# Side-chain chemistry in a nanobody against HicA

This site on HicA, a protein from Agaricomycetes incertae sedis, poses a mixed chemical problem. Its helices set charged glutamates and lysines beside small nonpolar residues, while neighboring loops expose backbone groups. A binder must cover that surface without leaving buried polar atoms unpaired.

Target sequence: MKWEVFVKAMQGMGFTYDPSTAGSSVKFDPPDKKDSSITFHKPHPDPTLQGTMLLEFRRRLQRQYGWTTEHFAKFEAEAHAVEEEVD

Starting nanobody: QVQLQESGGGLVQPGGSLRLSCAASGRIFRAIIMGWFRQAPGKGREFVASITRLGAYTDYTDSVKGRFTISRDNAKNTMYLQMNNLKPEDTATYYCARNGNGNNRRDPSAYDHWGQGTQVTVSS

Numbering is sequential along each chain, with no antibody scheme applied. All structures, and every verdict on whether binding strengthens, weakens or holds, come from computation rather than measurement. Each variant is built on and compared with the reference, the best design so far. Substitutions are always in the nanobody's binding loops, CDR1 to CDR3.

## Arginine 53 to glutamine

Q: What happens when this CDR2 side chain becomes neutral?

A: Predicted affinity falls, and the substitution is dropped. Arg53 forms a salt bridge with the target's Glu85, whereas the variant has no reliable pose. Glutamine can hydrogen-bond but cannot offset an acidic charge, which may explain the loss.

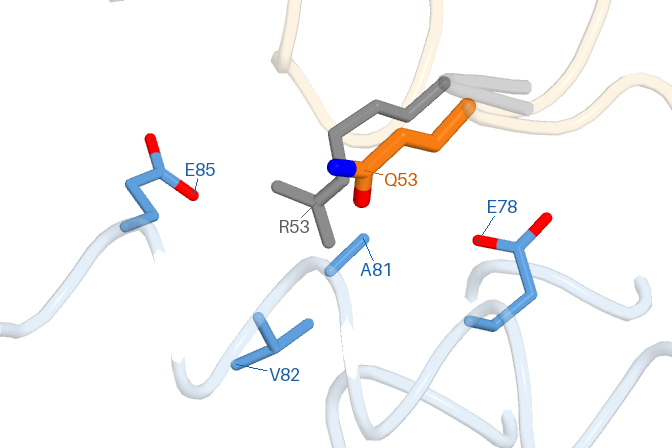
Arginine 53 to glutamine near target Glu78, Ala81, Val82 and Glu85, with the old side chain gray, the new one orange and target residues blue. In every panel, a dashed line is a polar contact in that particular model; the text goes by what most predictions agree on, which may be fewer bonds.

## Leucine 54 to isoleucine, tyrosine 57 to tryptophan

Q: How does CDR2 fare with different branching and a larger ring?

A: Predicted affinity rises, making this the reference. Ile54 keeps leucine's contacts with target Ala77 and Glu78 and adds Lys74. Trp57 still covers target Gly14 and Pro31 and also reaches Met13. Broader nonpolar packing plausibly helps, though neither substitution can be credited alone.

Elsewhere, nanobody Arg30 gains a salt bridge to target Glu84, Ala31 meets Glu85, and Thr52 hydrogen-bonds to Glu78. Arg53 loses its bridge to Glu85 but pairs with Glu78.

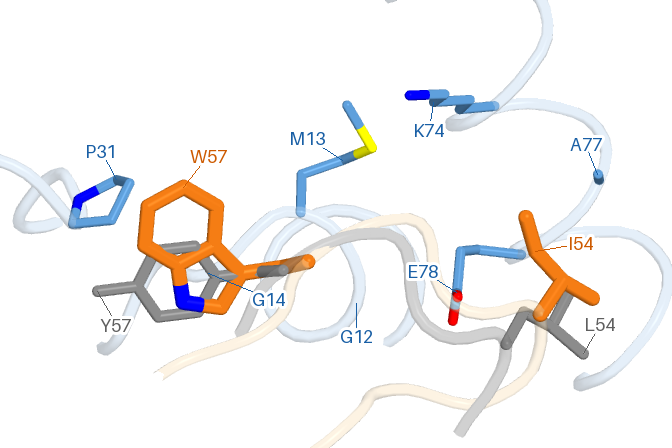
Leucine 54 to isoleucine and tyrosine 57 to tryptophan near target Met13, Gly14, Pro31, Lys74, Ala77 and Glu78.

## Threonine 52 to serine, arginine 105 to tyrosine

Q: What follows from trimming CDR2 while adding a ring to CDR3?

A: Predicted affinity decreases sharply, leaving no dependable pose. In the reference, which stays, Thr52 hydrogen-bonds to target Glu78 and the Gly12 backbone, and Arg105 to the backbone of Gln11 and Phe15. Serine lacks threonine's methyl group and tyrosine lacks arginine's multiple donors; either could matter.

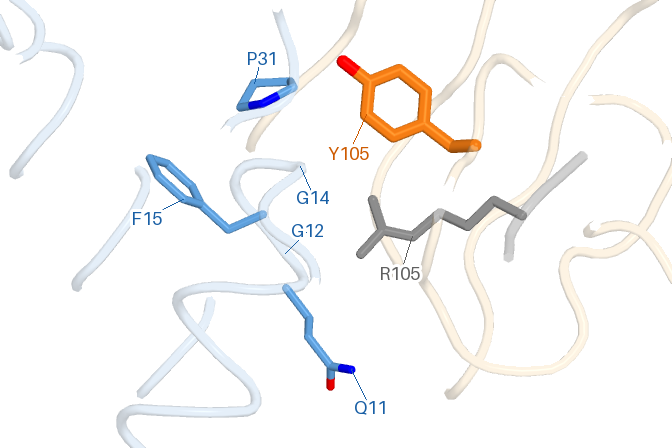
Arginine 105 to tyrosine near target Gln11, Gly14 and Phe15.

## Isoleucine 54 to tyrosine, alanine 56 to tyrosine

Q: What do two tyrosines do in CDR2?

A: The pair is computed to be strongly unfavorable and is discarded. Ile54 and Ala56 both lie against the target's helical Lys74 and Glu78. Two large rings may crowd this shared surface, but the variant cannot be placed confidently enough to tell.

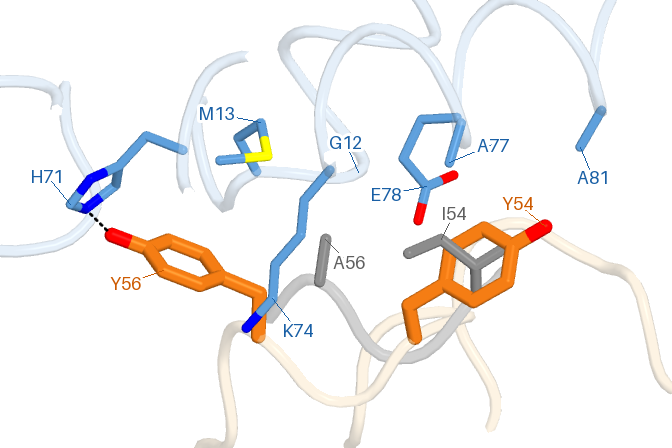
Isoleucine 54 and alanine 56 to tyrosine near target Lys74, Ala77 and Glu78.

## Glycine 102 to serine, asparagine 103 to valine

Q: How does CDR3 respond to an added hydroxyl and a nonpolar neighbor?

A: Predicted affinity falls steeply, and the reference stands. Gly102 only grazes target Gln11, but Asn103 hydrogen-bonds to Gln11 and the Tyr17 backbone while resting on Thr16. Valine's side chain cannot hydrogen-bond, a possible reason why no clear pose emerges.

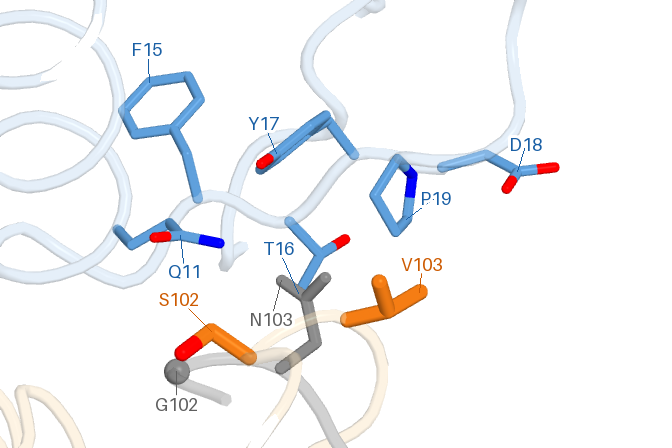
Glycine 102 to serine and asparagine 103 to valine near target Gln11, Thr16 and Tyr17.

## Asparagine 101 to glutamate, asparagine 103 to isoleucine

Q: What if these CDR3 amides become an acid and a hydrocarbon?

A: Predicted affinity decreases greatly, with no settled pose, so neither is kept. Asn101 bonds to target Gln11 through its own backbone, which glutamate could in principle also do. Isoleucine removes the polar group of Asn103, making that the likelier, though unproven, cause.

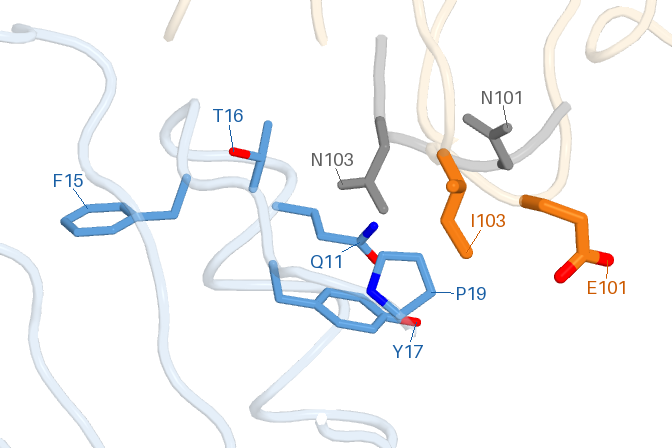
Asparagine 101 to glutamate and asparagine 103 to isoleucine near target Gln11, Thr16 and Tyr17.

## Arginine 30 to tyrosine, asparagine 101 to histidine

Q: What is the effect of a ring in both CDR1 and CDR3?

A: The combination is computed to be highly unfavorable and is set aside. Tyrosine cannot reproduce Arg30's salt bridge with target Glu84, and histidine adds bulk where Asn101 meets target Gln11. Without a trustworthy pose, the cause remains open.

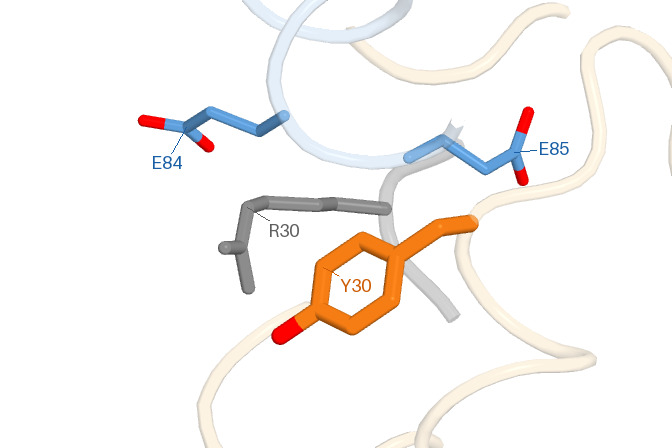
Arginine 30 to tyrosine near target Glu84 and Glu85.

## Arginine 53 to histidine, arginine 105 to serine

Q: How does the design fare with shorter residues at these CDR2 and CDR3 positions?

A: Predicted affinity falls a long way, and both arginines stay. Besides pairing with target Glu78, Arg53 bonds to the Lys8 backbone and lies along Ala81 and Val82. Mostly neutral histidine probably cannot match this, nor serine reach Arg105's backbone partners. The variant's pose is unresolved.

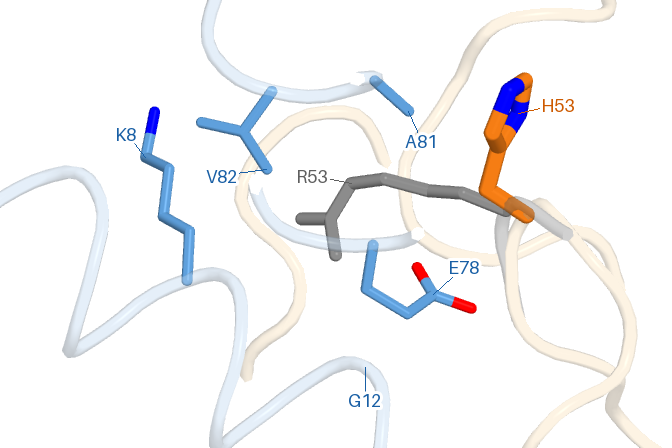
Arginine 53 to histidine near target Lys8, Glu78, Ala81 and Val82.

## Alanine 31 to valine, asparagine 103 to aspartate

Q: What comes of a branched residue in CDR1 and an acid in CDR3?

A: A large decrease in predicted affinity rules out the pair, and no firm pose remains. Valine adds bulk where Ala31 touches target Glu85. Aspartate keeps Asn103's shape but, like valine and isoleucine there, cannot donate side-chain hydrogen bonds. That shared deficit is suggestive, although position 103 never changes alone.

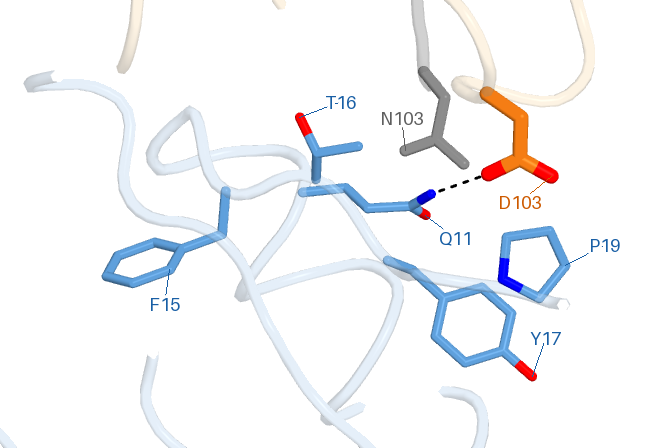
Asparagine 103 to aspartate near target Gln11, Thr16 and Tyr17.

## Arginine 30 to tyrosine, alanine 31 to serine

Q: What do two hydroxyl-bearing residues do in CDR1?

A: They are computed to be very unfavorable, and the reference is unchanged. Arg30's charge pair with target Glu84 is removed, and Ala31's nonpolar contact with Glu85 gives way to a polar group. Both Tyr30 variants lack a convincing pose, but each carries a second substitution.

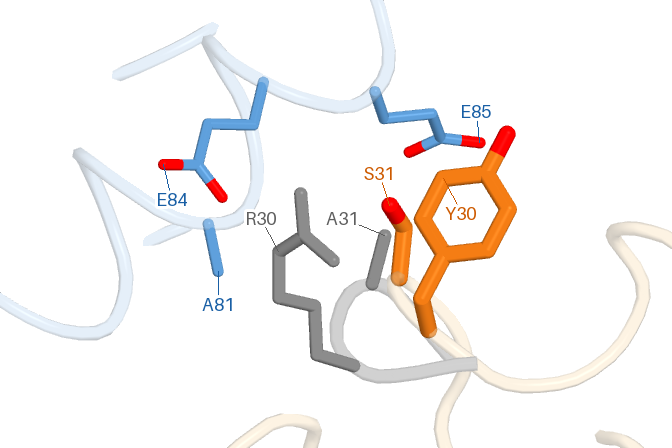
Arginine 30 to tyrosine and alanine 31 to serine near target Glu84 and Glu85.

## Glycine 55 to threonine, arginine 105 to tyrosine

Q: What happens when Tyr105 is paired with a threonine in CDR2?

A: Predicted affinity falls heavily, with no credible pose, and the variant is dropped. Gly55 just brushes target Glu78, though threonine might strain the loop. Every replacement of Arg105 accompanies a large loss, suggesting that its bonds to the target backbone matter.

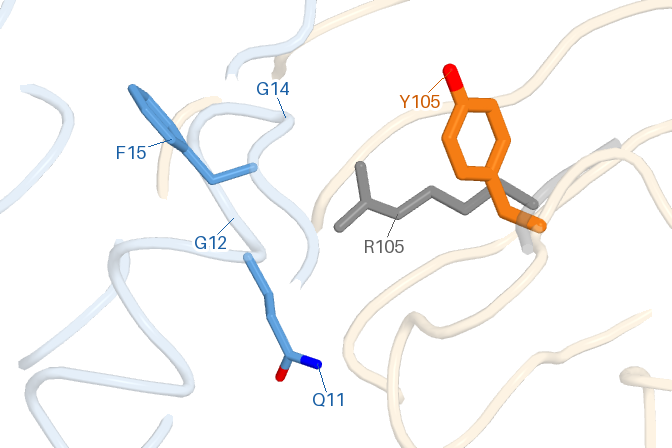
Arginine 105 to tyrosine near target Gln11, Gly14 and Phe15, with the variant laid onto the earlier design's pose.

## Isoleucine 28 to proline

Q: How does a proline affect CDR1?

A: Predicted affinity increases, and this becomes the reference. Ile28 rests against target Glu85, whereas Pro28 makes no lasting contact. Instead, nanobody Arg27 gains a salt bridge with Glu85, so proline may act indirectly by reshaping the loop.

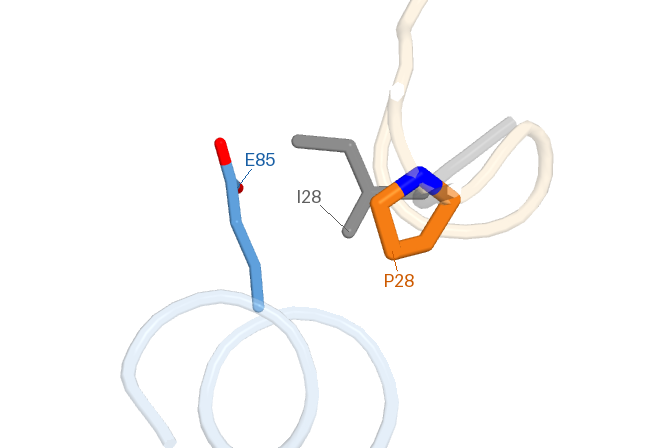
Isoleucine 28 to proline near target Glu85.

## Isoleucine 54 to phenylalanine

Q: What does a nonpolar ring do at this CDR2 position?

A: Predicted affinity decreases markedly, so Ile54 stays. It packs against target Ala77 and Glu78 and bonds to Glu78 through its backbone. The variant has no reliable pose, and these contacts do not explain the loss.

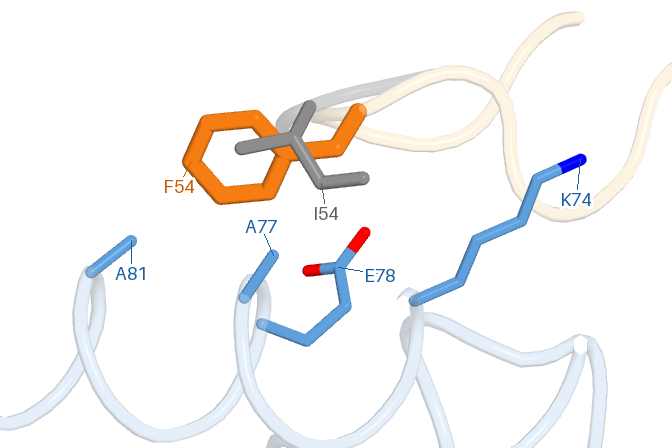
Isoleucine 54 to phenylalanine near target Lys74, Ala77, Glu78 and Ala81.

## Arginine 53 to phenylalanine, isoleucine 54 to arginine

Q: What if CDR2's positive charge moves along by one residue?

A: The shift is computed to be strongly unfavorable and is not kept. Phenylalanine cannot form Arg53's salt bridge with target Glu78, and Arg54 puts charge where isoleucine covers target Ala77. No clear pose results, suggesting that the charge's placement matters.

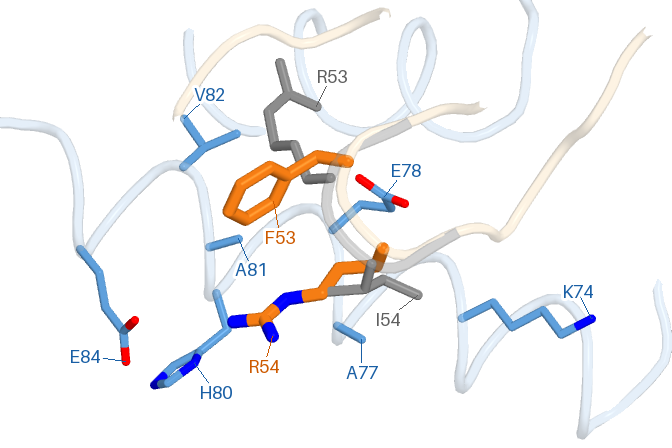
Arginine 53 to phenylalanine and isoleucine 54 to arginine near target Ala77, Glu78 and Ala81.

## Isoleucine 54 to phenylalanine, glycine 102 to asparagine

Q: How does Phe54 fare alongside an amide in CDR3?

A: Predicted affinity rises, and both substitutions enter the reference. Phe54 loses the backbone bond to target Glu78 but extends its packing to Ala81. Asn102 lies against target Gln11, which glycine only skims. Nanobody Ile32 gains contacts with target Lys8 and Glu78, and Arg53 regains Glu85, while the salt bridges of Arg27 and Arg30 and Ala31's contact disappear.

Since Phe54 alone is unfavorable, Asn102 makes the difference here, perhaps by steadying a pose that accommodates the ring. Its effect without Phe54 is untested.

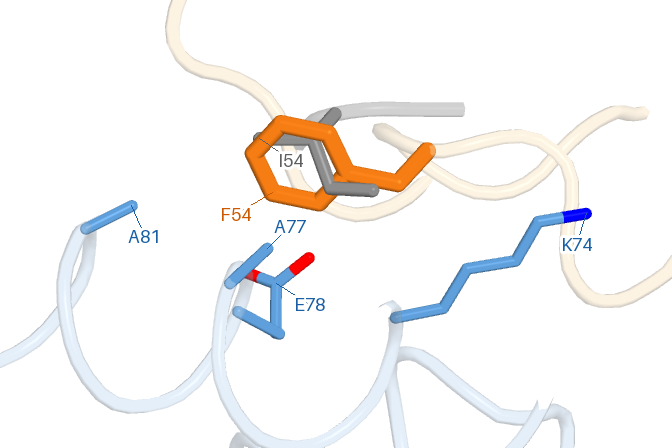
Isoleucine 54 to phenylalanine near target Lys74, Ala77, Glu78 and Ala81.

## Proline 28 to isoleucine, arginine 30 to leucine

Q: What follows when CDR1 regains its isoleucine and takes a leucine?

A: The pair is computed to be favorable and is carried forward. Position 28 makes no stable target contact either way, and Leu30 gives up arginine's packing against target Glu85. Nanobody Arg105 gains a contact with target Pro31, but the contacts do not clearly explain the improvement.

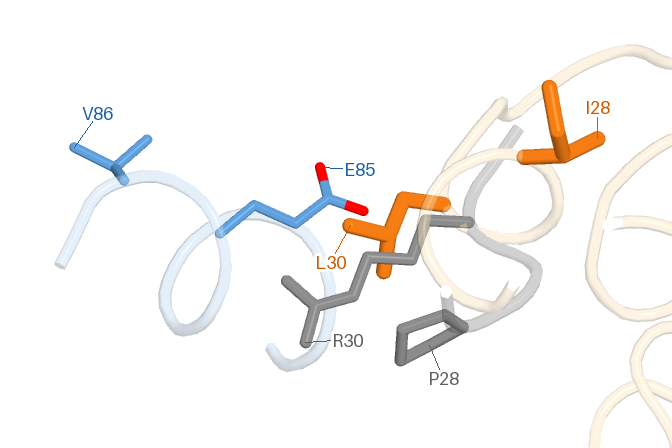
Proline 28 to isoleucine and arginine 30 to leucine near target Glu85 and Val86.

## The resulting design

That last variant is the best overall, differing from the start by Leu30, Phe54, Trp57 and Asn102. Its predicted affinity is far higher, although the modelled interface is only moderately confident.

Final sequence: QVQLQESGGGLVQPGGSLRLSCAASGRIFLAIIMGWFRQAPGKGREFVASITRFGAWTDYTDSVKGRFTISRDNAKNTMYLQMNNLKPEDTATYYCARNGNNNNRRDPSAYDHWGQGTQVTVSS

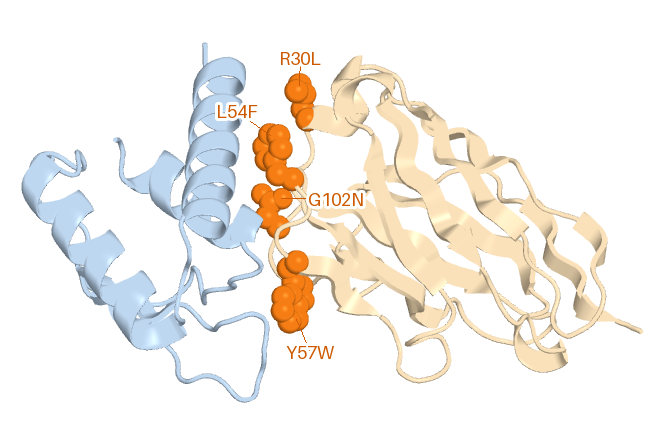
The final complex, with the target pale blue, the nanobody pale orange and side chains that differ from the start as orange spheres.

## What this target wants

On the helices, the predictions favor nanobody Arg53 pairing with target Glu78 and Glu85. Beside it, Phe54 covers target Lys74, Ala77, Glu78 and Ala81, but is favorable only with Asn102 against target Gln11. Small Ala56 meets target Met13 and Lys74, broad Trp57 covers Pro31 and Asp32, and nonpolar Ile32 packs against Lys8 and Glu78.

The target's exposed backbone appears to want hydrogen-bonding side chains: Thr52 for its Gly12, Asn103 for its Tyr17 and Arg105 for its Gly14. Nanobody positions 28 and 30 need no direct contact in the final model.

The predictions argue against removing the charge at 53, losing the donors at 103 or 105, and placing tyrosines at both 54 and 56. Most of that evidence comes from paired substitutions, and position 54 shows how much an outcome can depend on its partner.